# Reading a minibinder's interface, swap by swap

The starting design is a 63-residue, three-helix minibinder that sits across a helix and the neighbouring strands and loops of its target, a dinitrogenase iron-molybdenum cofactor biosynthesis domain-containing protein from Pseudomonadota.

Target sequence: MRVAVATPDYQTVGGHAGQARRWLVFEAEPGRAPTPAGQVELSKDQVFHHWRDEAGPHPLDGVAAVIAASAGEGFLRRMEKRGVATVMTGETDPAAAVAAWCANAVTPPKPRPIGRLLCKVRDLFSEHR

Starting binder: QPPFPEDYAARWEAAMADPEYRRLWERLMALLAAGYTSADPEYRRAHLRVYRRRQRLDRRYRQ

Folding the sequences together gives this model.
């Protein structure tokens, strides 16, 4: 499946999805590292805030998900109507953000076991920079 | 022809060829497989190490 990641610089995840011009596209498969599948710079008319569905095919058509630092309510509704997941993340590495999305799609997040509580106690005692 | 930052695929291949980057990446992926998320300090630390190593590797390819 294809996943698009908003980026300010083709290195990091960032930006507000509805305003983003630069996107990285990945091919993602469960249990494998994501594969870069394209760099896309949208024209001003193709930025989602300015794009109208009636204008024809969009460069990001067919993606299963979009990942960005933030997204507005109108963008979210638009993606929901198109069957596209929207992921807002603080992660900075684009490939890692895609991998995290893919892991949630294949293996749902699980509640942390009691062992994790003990790990948190250890982390608290070794809390340092 | 696009500058180095616009050639993400080439930089990704170079990063995955780096043994240290692969080790850090595999650690991060193992945490994901174990159900860790960005809510966990161990995941955030592993993610930061991947990011910092990638920044160093990417600097070698500037114009």
């Amino acid at each position: 499946m294809r996943v698009a990641v908003a980026t300010p610089d083709y290195q990091t995840v960032g930006g507000h999805a509805g305003q983003a011009r630069r996107w990285l596209v990945f091919e993602a498969e469960p249990g494998r590292a994501p594969t870069p599948a394209g760099q896309v710079e949208l024209s001003k008319d193709q930025v989602f805030h300015h794009w109208r569905d009636e204008a024809g095919p969009h460069p990001l058509d067919g993606v299963a998900a979009v990942i960005a630092a933030s997204a507005g309510e109108g963008f979210l509704r638009r993606m929901e109507k198109r069957g596209v997941a929207t992921v807002m993340t603080g992660e900075t590495d684009p490939a890692a953000a895609v991998a995290a999305w893919c892991a949630n799609a294949v293996t749902p997040p699980k509640p942390r076991p009691i062992g994790r509580l003990l790990c948190k106690v250890r982390d608290l005692f070794s809390e340092h920079r | 022809q696009p500058p180095f930052p616009e050639d993400y695929a080439a930089r990704w291949e170079a990063a995955m060829a780096d043994p240290e980057y692969r080790r850090l990446w595999e650690r991060l992926m193992a945490l994901l497989a174990a159900g860790y998320t960005s809510a966990d300090p161990e995941y955030r630390r592993a993610h930061l190490r991947v990011y910092r190593r990638r920044q160093r590797l990417d600097r070698r390819y500037r114009q």

All structures and binding outcomes here are computed predictions, not measurements.

The binder's first helix lays Y8 and W12 around target P36. Its second sets W25, M29 and L32 against the target's alanine-rich helix, and its third brings Y43, H47 and Y51 to the target loop spanning E91 to D93. Each design makes swaps in the parent sequence, meaning the best binder so far.

## 1. Y8I

Does Y8I leave the target more firmly bound than the parent sequence does? No, far less firmly, by prediction. Binder Y8 rests on target L24, F26 and P36, with a backbone hydrogen bond to Q39. Isoleucine yields no reliable pose, suggesting that a smaller, branched hydrophobe cannot cover this patch as the ring does.

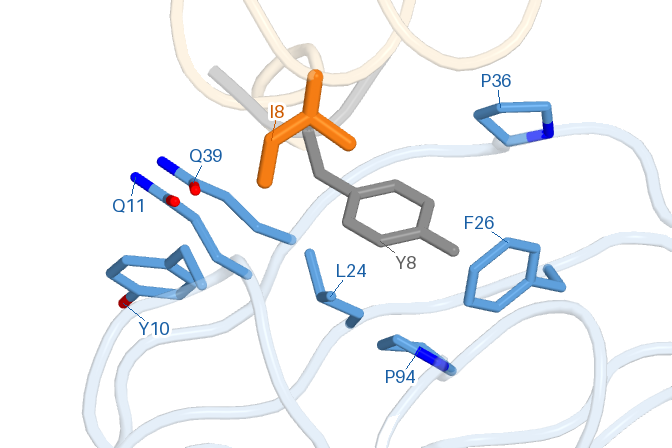
Y8I, with the old side chain gray, the new one orange and target residues including L24, F26 and P36 blue. These views use one predicted model apiece and draw its polar contacts as dashes; the description keeps to bonds found in a majority of the models.

## 2. R11Y+Y51N

Does R11Y+Y51N retain less affinity than the parent sequence? Yes, it is predicted to retain much less. Binder R11 normally hydrogen-bonds to the backbone of target Y10, while Y51 leans on target T12 and T92. The variant cannot be placed confidently, and either swap could be responsible.

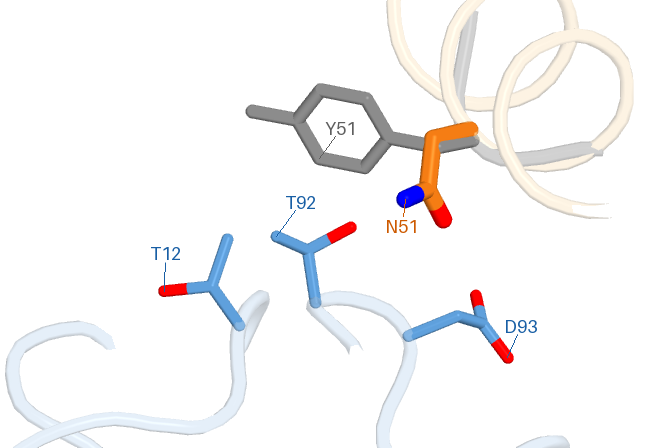
Y51N laid onto the earlier pose, beside target T12, T92 and D93.

## 3. G35W+D40Y

Is G35W+D40Y an upgrade? No, a large predicted downgrade. Both binder loop positions originally graze target R112. The tryptophan finds no steady partner, and the tyrosine only brushes target I114. The pose shifts, adding contacts elsewhere but breaking binder H47's bonds to the backbone of target T92 and D93, apparently a poor trade.

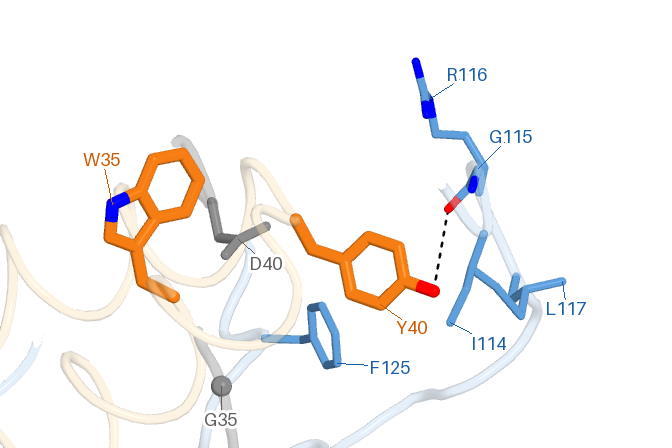
G35W+D40Y near target I114, R116 and L117, with the old binder laid onto the new pose.

## 4. R11K+L28M

For binding, is R11K+L28M an upgrade or a downgrade? A steep downgrade, as modelled. Lysine keeps the charge but loses the bond to target Y10, perhaps lacking arginine's reach. In helix 2, methionine turns a glancing touch on target A96 into packing. Other contacts go, including binder W25's with target A99, so the cause stays open.

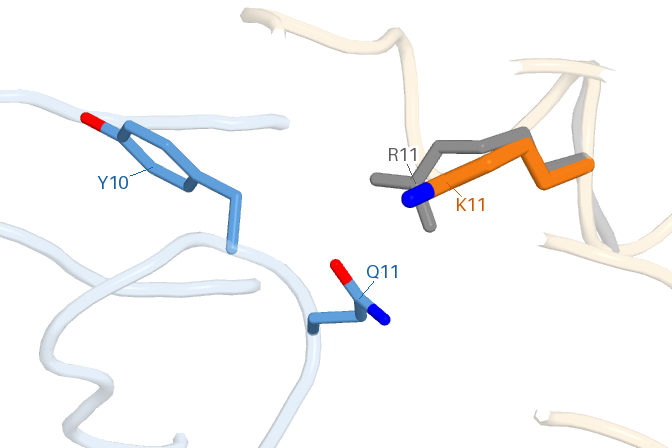
R11K beside target Y10 and Q11.

## 5. Y21R+R45S

What does Y21R+R45S do to binding? It is predicted to impair it severely, leaving no dependable pose. Binder Y21, in helix 2, only skims target D93, and R45, in helix 3, has no lasting target contact. The contacts do not explain so large a loss.

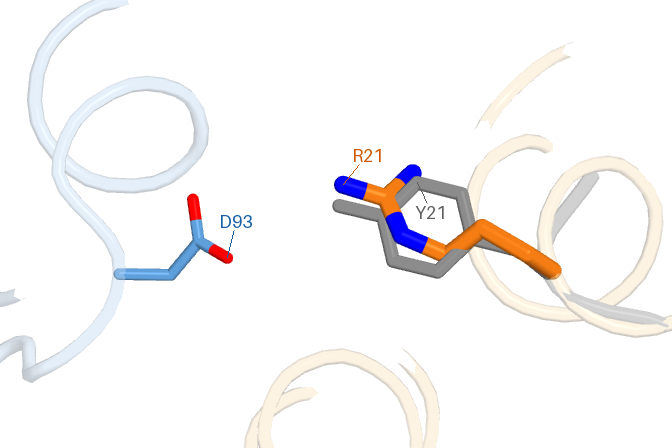
Y21R beside target D93.

## 6. Y21F

Is the target held more firmly with Y21F? No, less firmly in the prediction. Phenylalanine keeps the ring but drops the hydroxyl, and the faint contact with target D93 disappears. This lone swap suggests that the polar tip is useful even at the interface's edge.

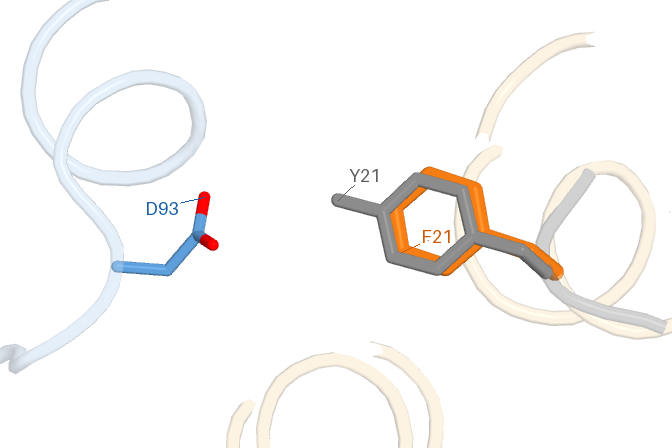
Y21F beside target D93.

## 7. W25H+G35W

Does W25H+G35W give up affinity? Yes, predicted affinity falls sharply, and no convincing pose emerges. Binder W25 normally spreads over target A33, P34, A95, A96 and A99, a nonpolar surface that probably suits the smaller, more polar histidine poorly. However, the loop swap G35W also appears in design 3 and may share the blame.

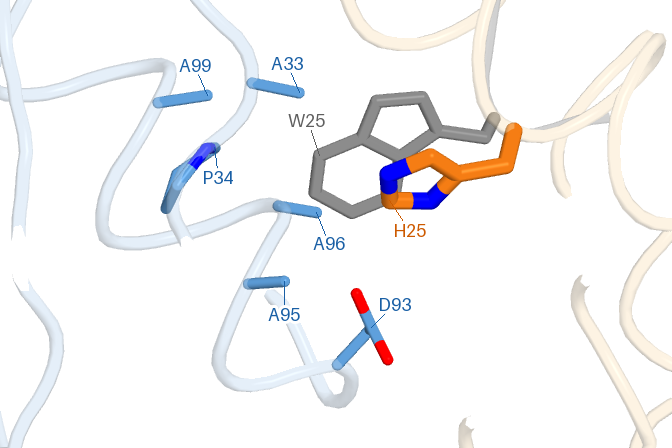
W25H among target A33, P34, A95, A96 and A99.

## 8. Y43F+H47R

Does Y43F+H47R count as an upgrade? No, it is a computed downgrade. Without its hydroxyl, binder position 43 loses its hydrogen bond to target E91 and merely brushes A100. Arginine rests against target T92 but reproduces none of histidine's hydrogen bonds to T92 and D93. Well-placed bonds seem to serve this acidic loop better than added positive charge.

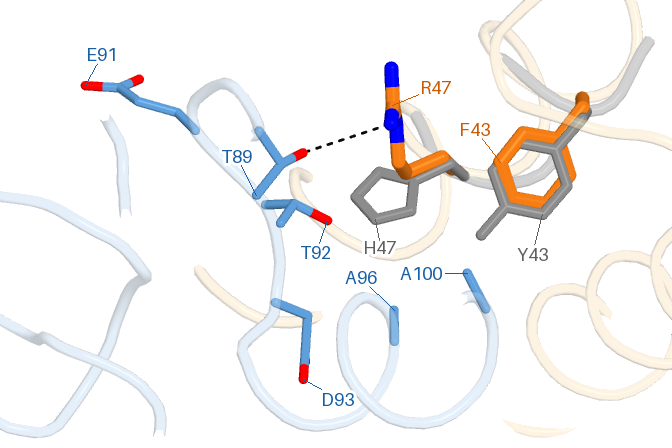
Y43F+H47R near target E91, T92, D93 and A100.

## 9. W12Q+H47R

Which way does W12Q+H47R move binding? Down, according to the prediction. Binder W12 covers target P36 and A95, whereas glutamine keeps only P36. The pose shifts, and R47 bonds to the backbone of target G90 in place of histidine's bonds to T92 and D93. New hydrogen bonds elsewhere apparently fail to compensate.

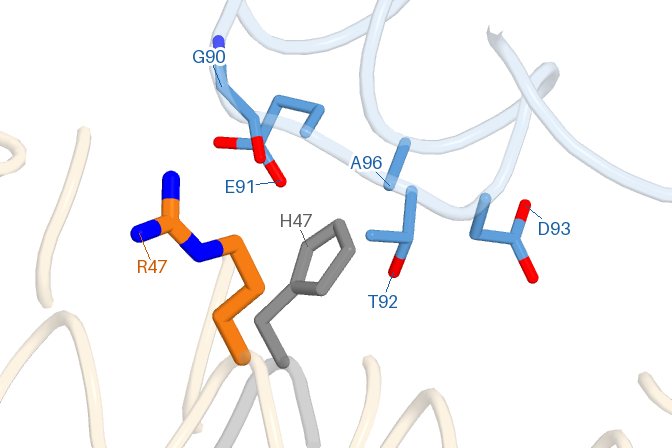
H47R beside target G90, E91, T92 and D93.

## 10. Y8A+L28E

How does Y8A+L28E affect binding? It greatly impairs predicted binding, with no trustworthy pose. Alanine removes the ring covering target L24, F26 and P36, while glutamate puts a charge near nonpolar target A96. Either could hurt, though the result agrees with Y8I.

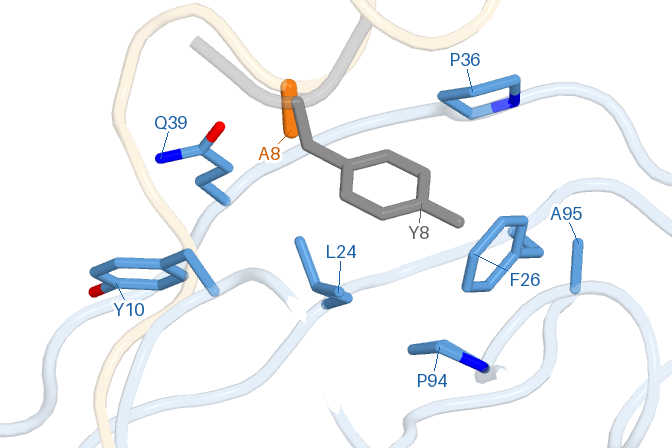
Y8A laid onto the earlier pose, facing target L24, F26 and P36.

## 11. R11V+W12G

Does R11V+W12G tighten the grip on the target? No, the modelled grip is far looser, and the pose is uncertain. Valine cannot offer arginine's side-chain bond to target Y10, and glycine leaves nothing to cover target P36 and A95. Glycine may also destabilize helix 1.

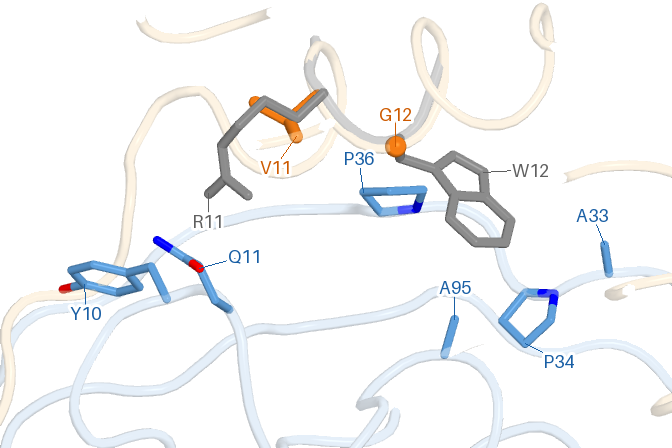
R11V+W12G laid onto the earlier pose, near target Y10, P36 and A95.

## 12. W25F+Y43V

Is affinity lower with W25F+Y43V? Yes, it is expected to be lower. Phenylalanine reaches the same target residues as tryptophan, but valine loses target E91, and binder H47 loses its bonds to the backbone of target T92 and D93. That points toward helix 3, although neither swap is tested alone.

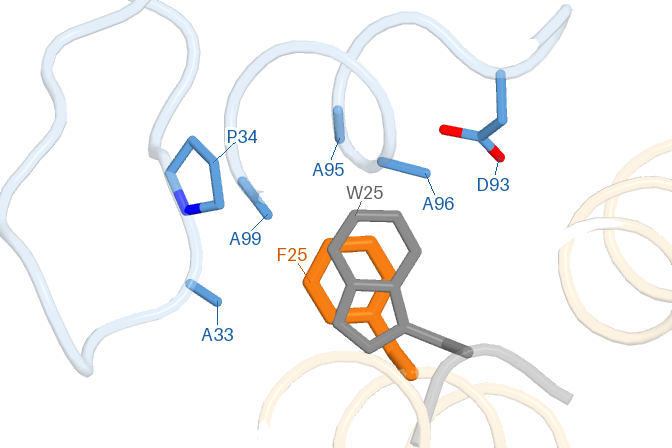
W25F among target A33, P34, A95, A96 and A99.

## 13. P5L+Y21I

Is P5L+Y21I a step up? No, a predicted step down. Binder P5, in the opening loop, lightly touches target D9, Y10, Q11 and Q39, while leucine grazes only Q11. Isoleucine loses target D93, as phenylalanine does in design 6. Binder R54 gains a salt bridge to that aspartate, seemingly too little to offset the changes.

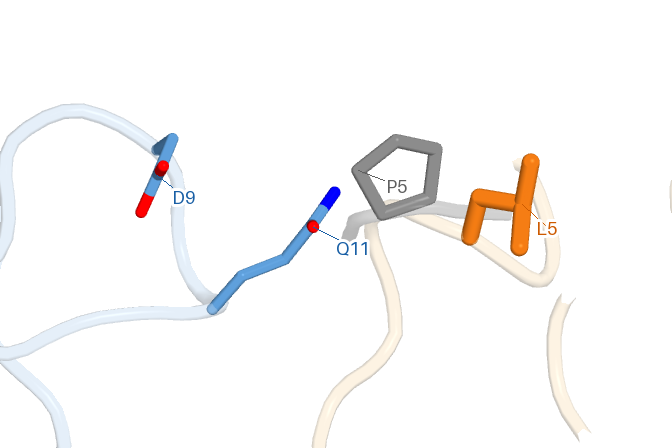
P5L near target D9 and Q11.

## 14. D40S

Is D40S an upgrade or a downgrade? A predicted upgrade, and it becomes the parent sequence. The binder's loop aspartate only brushes target R112, and serine has no steady target contact, so the contacts do not explain the gain. An effect on the loop's shape is one possibility.

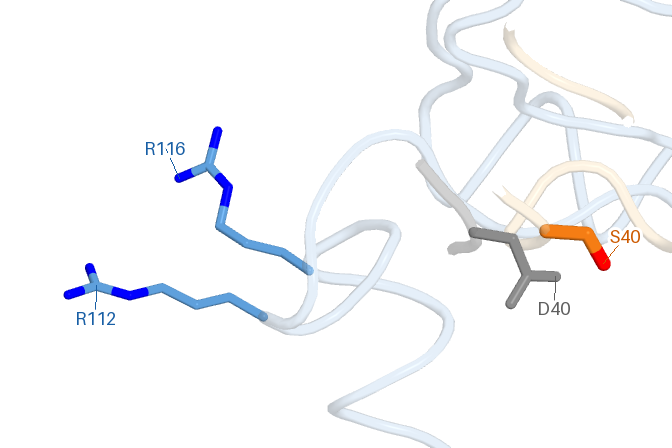
D40S with target R112 and R116.

## 15. W12Q

What does W12Q alone do to the new parent sequence? It badly impairs computed binding and leaves no reliable pose. Flexible, polar glutamine is probably a poor substitute for a broad ring on target P36 and A95. Design 9 suffers less with the same swap, so the size of the penalty seems to depend on the surrounding sequence.

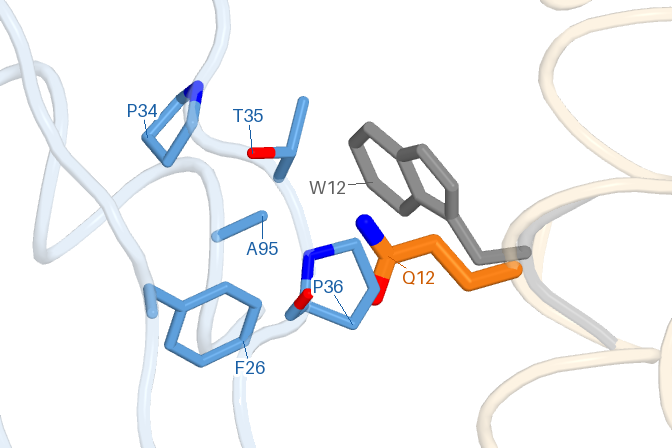
W12Q laid onto the earlier pose, near target F26, P36 and A95.

## 16. W25D

Does W25D leave the target more firmly bound? No, predicted binding is far weaker, and the binder cannot be placed with confidence. A short, charged side chain replaces the ring lying over target P34 and the nearby alanines. That likely sacrifices packing and makes the position costly to bury.

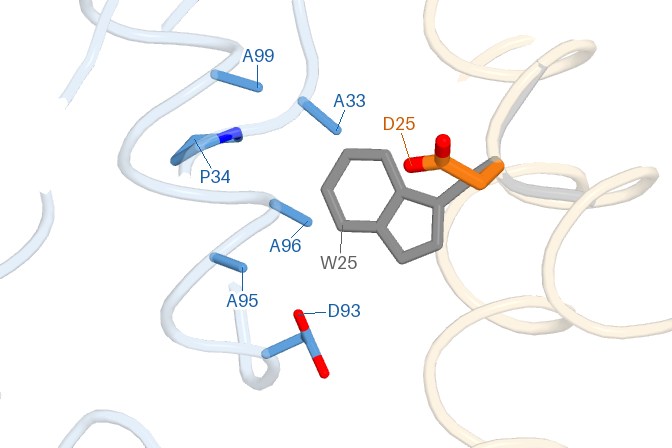
W25D laid onto the earlier pose, near target P34, A95, A96 and A99.

## 17. D7N+S38L

Does D7N+S38L retain less affinity than the parent sequence? No, it is predicted to hold more, and both loop swaps are carried forward with D40S. Binder position 7 goes from grazing target Q39 to making a backbone hydrogen bond with it. Position 38 trades a backbone bond with target A105 for leucine packing against G90 and E91.

Binder P3 and F4 also engage target D9, while helix 2 sheds some contacts. Either swap could supply the gain.

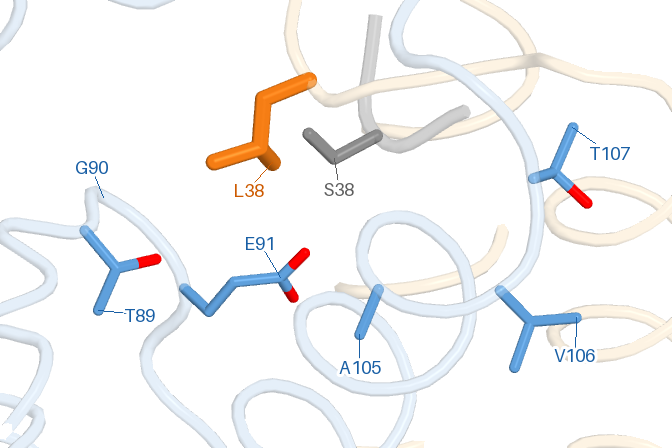
S38L near target G90, E91 and A105.

## 18. P5S+N7S

Is P5S+N7S an upgrade? Yes, a predicted upgrade, making it the parent sequence. Both binder loop positions give up backbone bonds to target Q39: S5 has no steady contact, and S7 only brushes it. Binder F4 loses its bond to target D9, while R62 gains one to target Q11. The opening loop may settle more comfortably, but the contacts do not clearly explain the improvement.

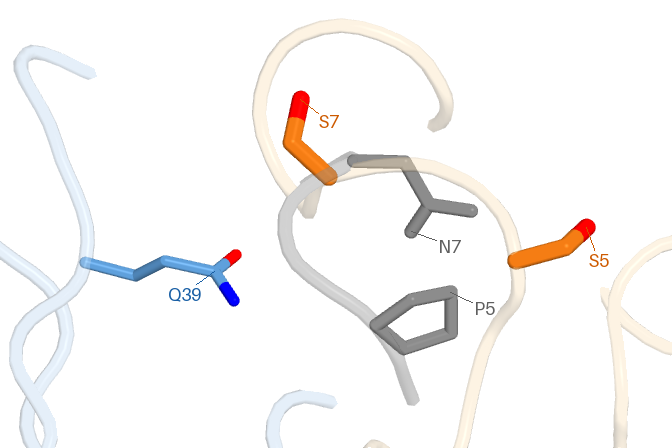
P5S+N7S beside target Q39.

## What this target wants

The best design carries P5S+D7S+S38L+D40S. It is predicted to bind far better than the start, with a confidently modelled interface.

Final binder: QPPFSESYAARWEAAMADPEYRRLWERLMALLAAGYTLASPEYRRAHLRVYRRRQRLDRRYRQ

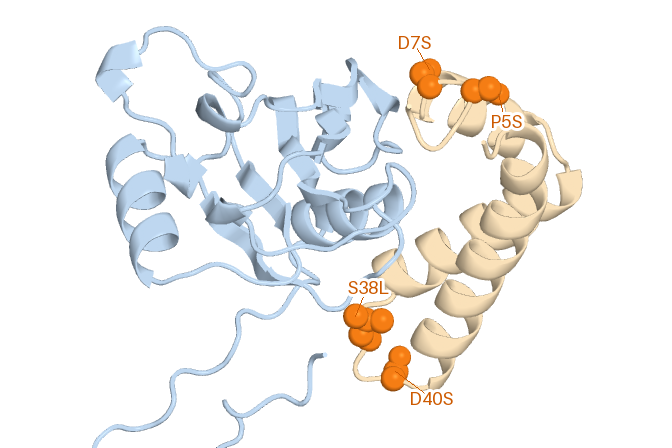
The final complex, with the target pale blue, the binder pale orange and side chains that differ from the start as orange spheres.

The predictions favor large aromatics on the target's nonpolar surface: binder Y8 on target L24, F26 and P36, W12 on target P36 and A95, and W25 on target A95 and A96. Single swaps support each, though phenylalanine at 25 remains unresolved. Binder M29 and L32 extend this packing along the target helix.

At the target's loops, they favor well-placed hydrogen bonds: binder R11 to target Y10, Y43 to target E91, and H47 to target E91, T92 and D93. That evidence comes from paired swaps and is less certain. In the final model, polar binder residues Q55, D58 and R62 also bond to target Q11.

The predicted gains all come from the binder's loops, ending with serines at 5, 7 and 40 and a leucine at 38 against target G90 and E91. The predictions favor tuning those loops and keeping tyrosine at 21, while avoiding paired bulky aromatics at 35 and 40, and small or polar replacements at 8, 12 and 25.